The starting design was a 123-residue nanobody (VHH), modelled against a largely helical patch of an Fe(II)-dependent oxygenase superfamily protein from Pseudomonadota. Every structure and binding outcome here was computed, and none came from an experiment.

Target sequence, possibly one domain of the protein: MIVSFENILTPEELATMRRQLLEAEWARGISAGPQARQVKKNLQIPEQSPVLRDMRTIVMRALNRTPEVMSAVLPLKIIPPNFNRYTVEDSHYGKHIDSTLRPLPDGSYLRTDVSATLFLSDPDEYEGGELKITDTFGEQTVKLSAGSLITYPSGSLHEVTAVTSGERLGCYMFMQSLIRDTEKRRLLYEMDTSLRRLRSEQGEAHHELVALTGTYNNLVRMWSEC

Starting binder, numbered sequentially rather than by an antibody scheme: QLQLQESGPGLVKPSETLSLTCTVSGGSVSAVGYEWGWIRQPPGKGLEWIGHIIIGDYTDYNPSLENRVTISVDTSKNQFSLKLSSVTAADTAVYYCARLSSSDDDPLAVDVRGQGTLVTVSS

Here is the predicted structure of the unmutated complex.
Amino acid sequence: MIVSFENILTPEELATMRRQLLEAEWARGISAGPQARQVKKNLQIPEQSPVLRDMRTIVMRALNRTPEVMSAVLPLKIIPPNFNRYTVEDSHYGKHIDSTLRPLPDGSYLRTDVSATLFLSDPDEYEGGELKITDTFGEQTVKLSAGSLITYPSGSLHEVTAVTSGERLGCYMFMQSLIRDTEKRRLLYEMDTSLRRLRSEQGEAHHELVALTGTYNNLVRMWSEC
Amino acid sequence: QLQLQESGPGLVKPSETLSLTCTVSGGSVSAVGYEWGWIRQPPGKGLEWIGHIIIGDYTDYNPSLENRVTISVDTSKNQFSLKLSSVTAADTAVYYCARLSSSDDDPLAVDVRGQGTLVTVSS
């Protein structure tokens, strides 16, 4: 399940993030494993950077106030977001699948169910730098407006194509969902999307919408792994 | 309607850990668009934000306290908690649990607050 969400950041939040991140110090990205080191060439914010706290807070608030994202992901745990920058010199991230387990600051582990990219550059600010996500039915090419988010299964093969002009600023994050199974997560997201539309048309007290909302909640109860 | 109720010891010895729990009733600690946290008021001073949990396990703490503070959520009990380690007399205050909107970036602009509980740090 691949889903995009337009403008989850306010214009003020986006402007603040772009200013502070571009003024920060960047380092060459550290790869999660030997294979990723051979295909990854980008810049990242070091974990100890003072800019991360405020930037992470902006992103986490944007996620928390966006019901459609919460419905699509059903997050249990989220690795604190980090930031990357692709330039002509440090221009790409070749095809890979994201790591299965990631350590959290408290020493526990997160199973990566959902990966996300929050675009912080507009498409016309750079050439190349496309997020390509491959599945059995083909390839999706993604280059969203600044302040827009895309979510995709962490098990999906994907890449960032080489930036040939300008710079691509982005935020990446990994999430463990309450719902491990991508197909169950898709069904719940589609059901919730339909329920939201029907509530706006029929009213929240509508008898059948109350019943269907109960069914949705029982499916979440049955399928959640906490 | 939504209610928040603080619980925990009113007296804590210096160097020990202050531990408080907030019980949420009339709503869910998992409600979308809200953050859950703690503020305090030392005697004769203004309100000071301590921190709040935004989404998942992600927290935002007051920098002056961040190395001593832990906020966590227990969704099964519909509760969240505060632990403040290595307390001193300066940590004596009225402690409030609170709900904030993620659409408001002022950590003191709470929309629902508990009644507060006095915690005294004393030998």

In the binder's CDR1, V32 lay against target P67 and M70, the backbones of G33 and Y34 hydrogen-bonded to target N64, and E35 formed a salt bridge with target R61. In CDR2, I54, I55 and Y58 covered a mostly hydrophobic surface around target M60. Binder Y61, P63 and E66 gathered around target R53, while S102 in CDR3 reached target R61 and N64. Each trial made substitutions in the working design, meaning the best binder up to that point.

Trial 1 combined A31S and V32H, and the mutant looked like a large step backward in predicted binding. Binder A31 had made no consistent contact, whereas V32 had rested on target P67 and M70. The variant could not be placed reliably. A larger, more polar histidine may have suited that nonpolar spot poorly, though its effect was not separated from the serine's.

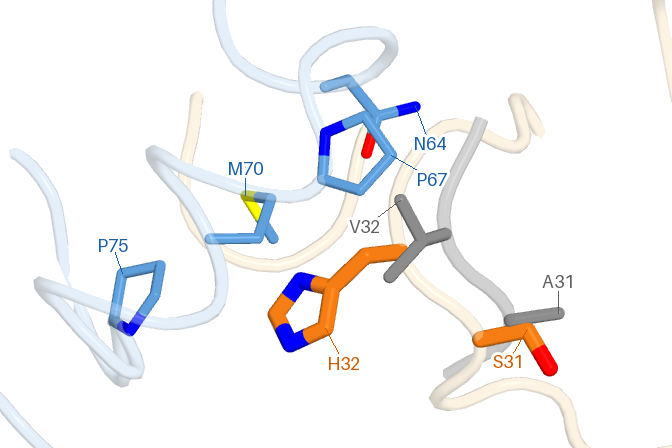
V32H and A31S are laid onto the earlier pose near target N64, P67, M70 and P75, with old side chains gray, new ones orange and target residues blue. Here and below, any dashes link polar atoms that lie close in one sampled model; the description keeps to bonds found in a majority of the models.

With G33E and I54F in trial 2, the binder was predicted to hold the target far more loosely. Binder G33 had shared a backbone-to-backbone hydrogen bond with target N64, and I54 had fitted against target M60, R61 and N64. No convincing arrangement emerged for the variant. Both substitutions added bulk where the chains ran close together, so either could have caused crowding.

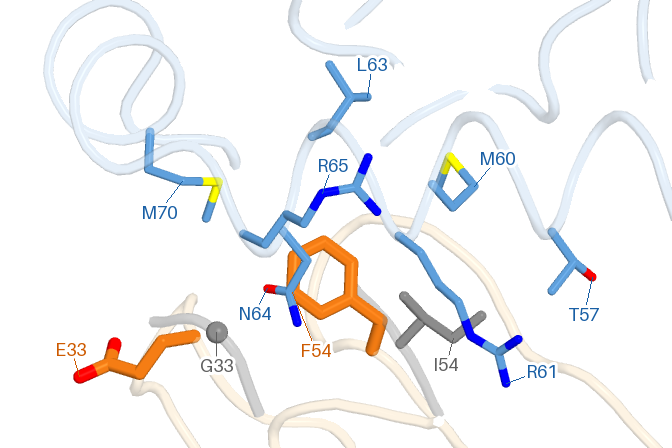
I54F and G33E are laid onto the earlier pose beside target M60, R61, N64 and their neighbours.

In trial 3, G33H with Y58N was computed to be strongly unfavorable for binding. The pair again put a side chain on the glycine next to target N64, and it removed the aromatic ring that had covered target R56, M60 and P80. The binding mode became uncertain, and either crowding or lost packing could have been responsible.

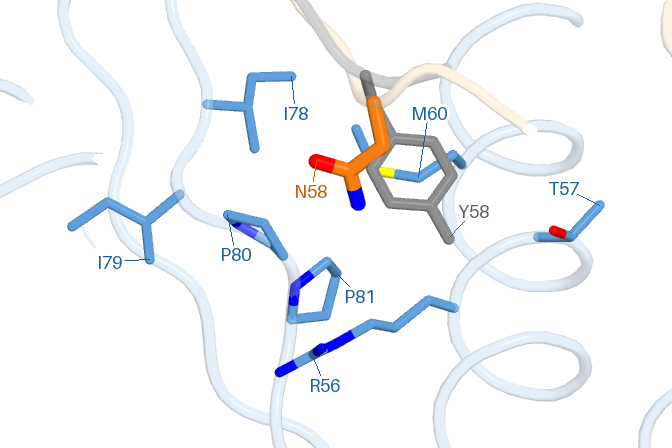
Y58N is overlaid on the earlier pose near target R56, T57, M60 and P80.

The predicted affinity conferred by E35L and D105E in trial 4 trailed that of the working design by a wide margin. Binder E35 had paired with target R61, which binder D105 only grazed. The variant had no dependable pose. Since leucine cannot form a salt bridge and D105E kept its charge, E35L was the likelier cause, although it was not tested alone.

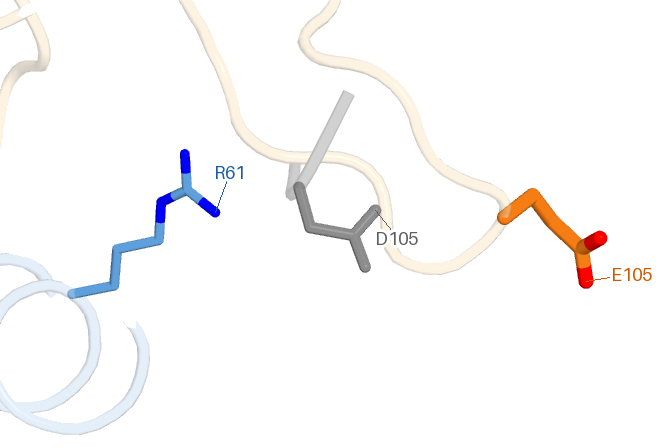
D105E is overlaid on the earlier pose beside target R61.

After Y61Q in trial 5, the binder showed a large loss in predicted affinity. Binder Y61 had hydrogen-bonded to target R53 through its backbone, which glutamine could also have done, yet the variant's placement was unresolved. The contacts did not explain this. The ring may have supported the nanobody's own local structure.

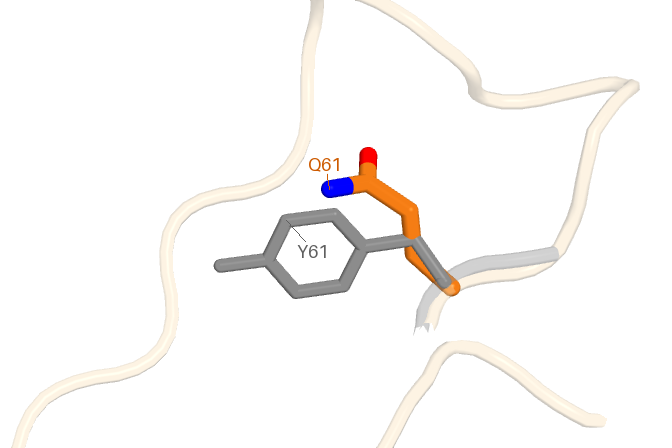
Y61Q is laid onto the earlier pose, with no target residue close enough to draw.

The Y34V mutant of trial 6 looked like a major setback in the predictions. Binder Y34 had also used its backbone, in this case to reach target N64, and the variant gave no trustworthy complex. One possibility was that a small, beta-branched valine changed how CDR1 presented that backbone.

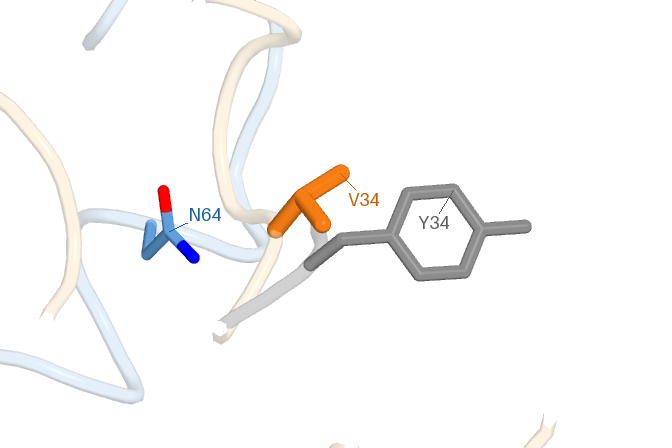
Y34V is laid onto the earlier pose next to target N64.

Once D104R was introduced in trial 7, the binder was predicted to bind much more tightly. Both the old and new side chains only brushed target R61. Elsewhere, binder S102 gained packing against target N64 and R65, while binder V32 lost target P67 and binder Y58 lost target P80. Direct contacts did not explain the gain, which may have come from CDR3 settling differently. D104R entered the working design.

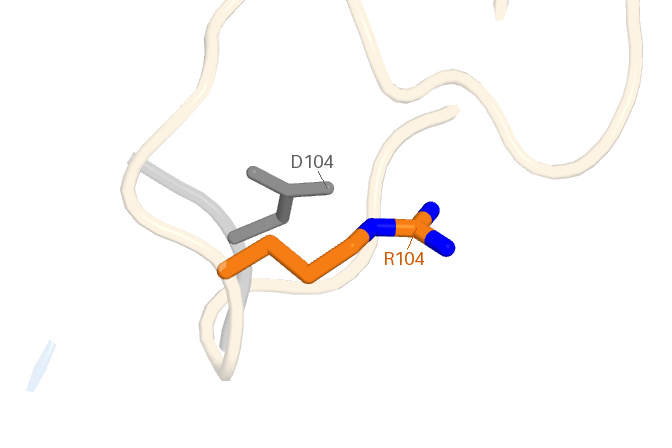
D104R is shown in close-up, with no target residue near enough to draw.

In trial 8, I54T with D105S was unfavorable for modelled binding. Binder I54 had lain against target M60 and R61, but threonine offered only a hydrogen bond to target N64. Binder S105 made no lasting contact. Some contacts appeared elsewhere, including binder W49 against target R53, but binder I55 left target I78, binder Y58 left target R56, and binder E66 lost its salt bridge to target R53. Reduced hydrophobic coverage was a plausible cause, and neither substitution was kept.

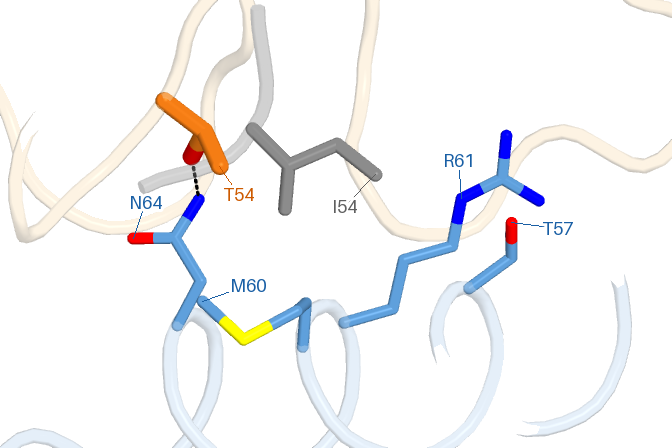
I54T is shown with target T57, M60, R61 and N64.

The affinity predicted for V32P in trial 9 fell far short of the working design's. Valine had rested on target M70, and the proline variant could not be positioned with confidence. Proline restricts the backbone and removes its amide hydrogen, which in this sequence context may have disturbed the adjoining hydrogen bonds to target N64.

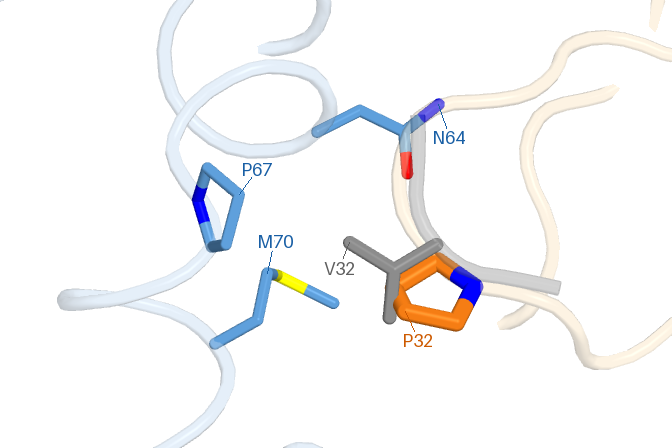
V32P is overlaid on the earlier pose near target N64, P67 and M70.

After L100K and D105P in trial 10, the binder showed a gain in predicted affinity. Binder L100 had lacked a stable contact, and the lysine now sat near target R61, an ordinarily repulsive pairing. Binder P105 made no regular contact. Hydrogen bonds were added from the binder's G33 backbone to target N64 and from binder Y58 to the backbone of target T57, while binder D60, Y61 and P63 lost contacts with target R53. The substituted residues' own contacts did not account for the gain, though proline may have steadied CDR3. Both substitutions were carried forward with D104R.

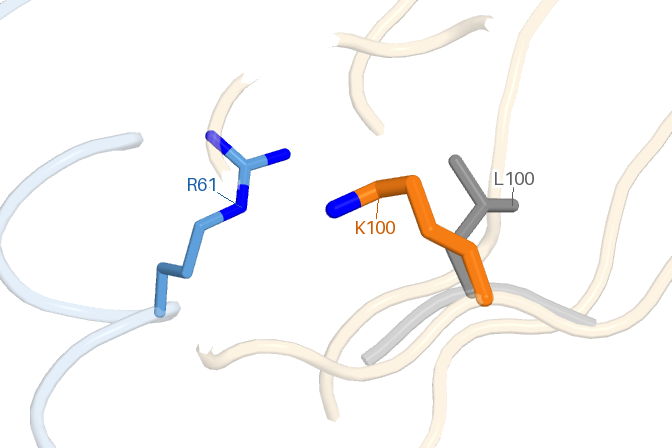
L100K is shown beside target R61.

Trial 11 paired Y34T with I55M, and the mutant looked like a big step backward in computed binding. Binder T34 kept the backbone hydrogen bond to target N64. Binder M55 reached target P75 but gave up the isoleucine's contact with target M60. Binder G33 and I54 each lost a backbone hydrogen bond to target N64, and I54 also came away from target R61. The longer methionine may have displaced its neighbours, but the earlier Y34V result made loss of the tyrosine a suspect too.

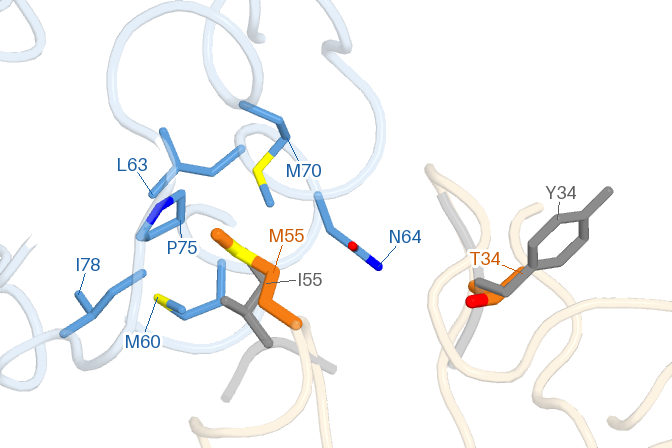
I55M and Y34T are shown with target M60, L63, N64, M70, P75 and I78.

With D60N and S103F in trial 12, the binder was expected to bind far more weakly. Binder D60 had touched target T57 and formed a salt bridge with target R61, while binder S103 had only skimmed target R65. No reliable complex was obtained. Neutralizing an acid beside an arginine could have been costly, as could fitting a bulky ring at the edge of the interface.

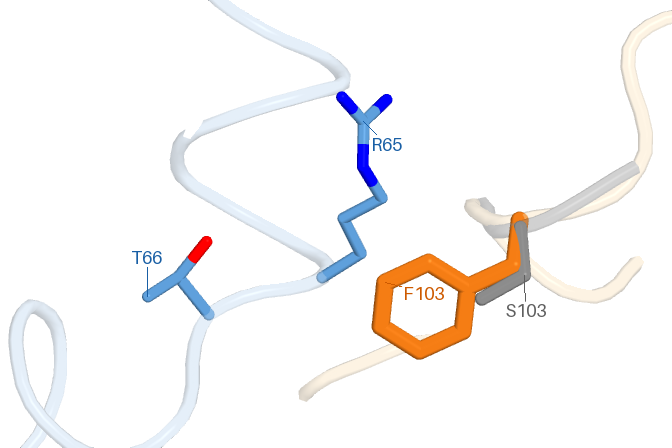
S103F is laid onto the earlier pose near target R65 and T66.

Trial 13 repeated V32P, now alongside K100 and P105, and it was again strongly unfavorable for predicted binding. The proline did not maintain valine's contact with target M70, the binder shifted on the target, and binder Y58 lost its hydrogen bond to the backbone of target T57. The CDR3 changes had apparently not made proline acceptable.

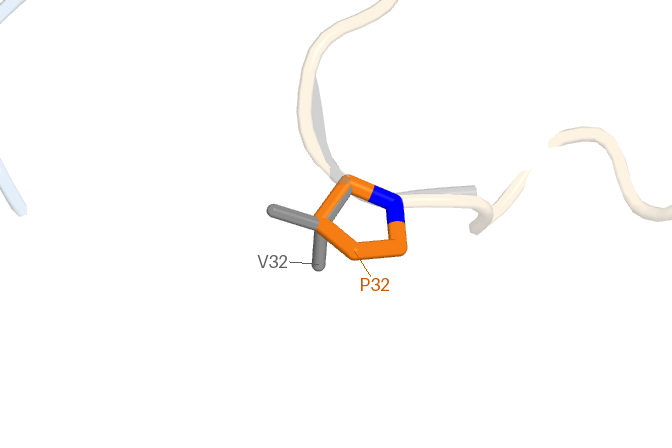
V32P is shown with the old binder laid onto the new pose and no target residue close enough to draw.

The predicted affinity conferred by V32P, I55V and D57G in trial 14 exceeded that of the working design. This time binder P32 retained the contact with target M70. Binder V55 kept target M60, N64, M70 and I78 but not L63, and binder position 57 had no persistent contact before or after. A new backbone-to-backbone hydrogen bond joined binder G56 to target I78, and binder D60 and Y61 regained target R53, although binder Y58 lost its bond to the backbone of target T57. A smaller valine and a flexible glycine may have let CDR2 sit closer and accommodated the proline, but no substitution could be credited individually. All three were kept, including one that had twice fared badly alone.

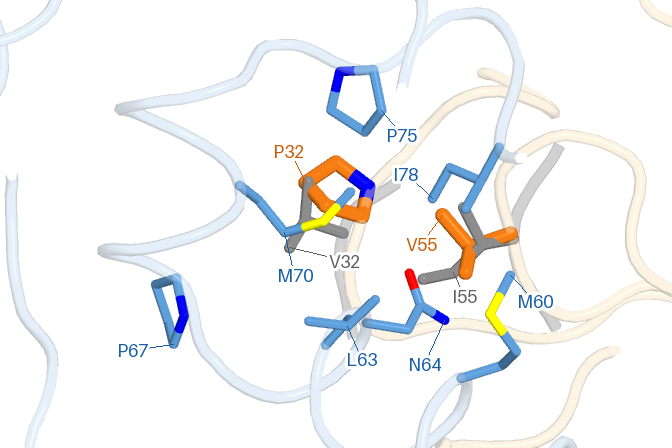
I55V and V32P are shown with target M60, L63, N64, M70, I78 and their neighbours.

After P32I, V55L and P105S in trial 15, the binder showed a loss in modelled affinity. Binder I32 still met target M70, but binder L55 lost target I78, and binder S105 lacked the proline's faint contact with target R61. Hydrogen bonds also disappeared from binder G56 to target I78, binder I54 to target N64, and binder Y58 to target T57. Leucine's shape may have unseated CDR2, although two prolines were removed at the same time. The working design stayed unchanged.

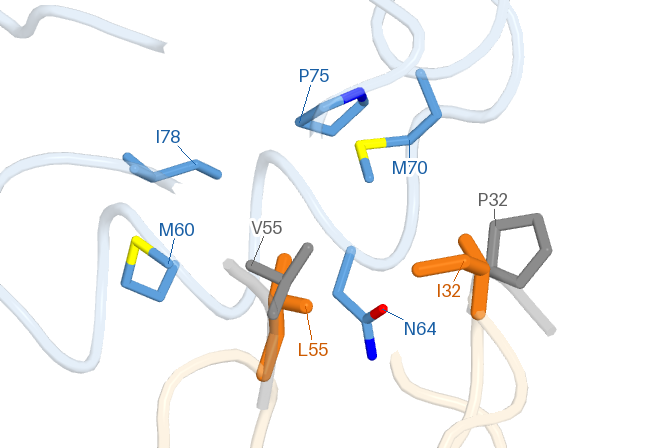
V55L and P32I are shown with target M60, N64, M70, P75 and I78.

The Y58S mutant of trial 16 looked like a severe step backward in predicted binding. Binder Y58 had spread across target R56, T57, M60 and P80, with hydrogen bonds to target T57 and the backbone of target R53. The variant found no well-defined position. Serine retained a hydroxyl but probably lacked both the reach and the surface of the ring.

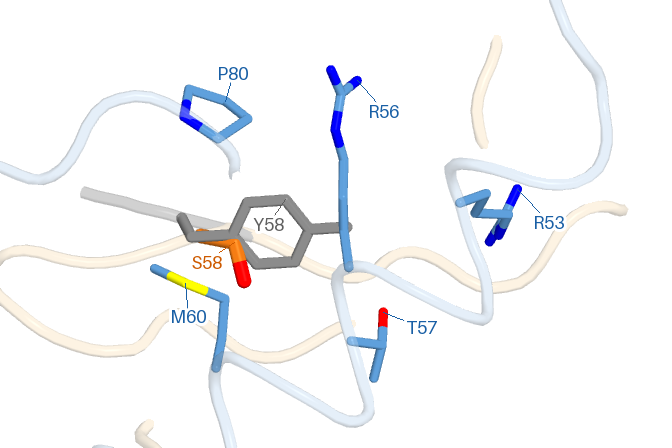
Y58S is laid onto the earlier pose near target R53, R56, T57, M60 and P80.

The best design overall came from trial 14 and was predicted to bind far better than the start, with a confidently modelled interface. It carried V32P, I55V, D57G, L100K, D104R and D105P.

Final sequence: QLQLQESGPGLVKPSETLSLTCTVSGGSVSAPGYEWGWIRQPPGKGLEWIGHIIVGGYTDYNPSLENRVTISVDTSKNQFSLKLSSVTAADTAVYYCARKSSSRPDPLAVDVRGQGTLVTVSS

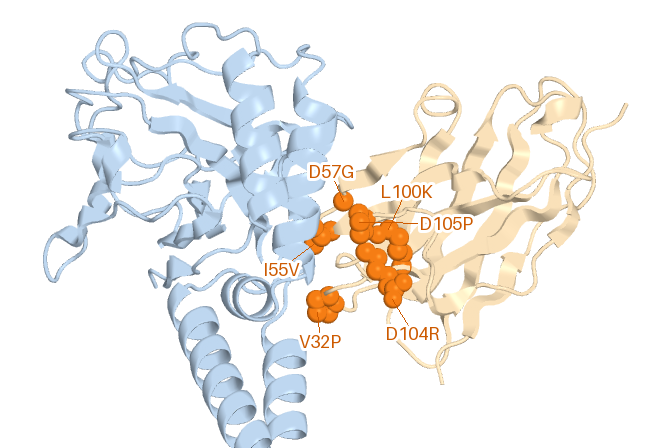
The whole final complex is shown with the target pale blue, the binder pale orange and the side chains that differ from the start as orange spheres.

The predictions favored a binder that covered target M60, M70 and I78 with closely fitting nonpolar side chains: isoleucine at binder position 54, beta-branched valine or isoleucine at 55, and tyrosine at 58. At position 32 they accepted valine, or proline when accompanied by I55V and D57G. Around this core they favored backbone hydrogen bonds from binder G33 and Y34 to target N64 and from binder G56 to target I78, with the acidic binder residues E35, D60 and E66 facing target R53 and R61. Acid was not preferred everywhere, since CDR3 did better with arginine at 104 and with K100 and P105 together.

The clearest things to avoid were Y34V, Y58S, Y61Q and V32P on its own, each computed to be very costly. Combined substitutions argued more tentatively against a bulky side chain at binder position 33, an aromatic or polar residue at 54, methionine or leucine at 55, and loss of the negative charge at 35 or 60.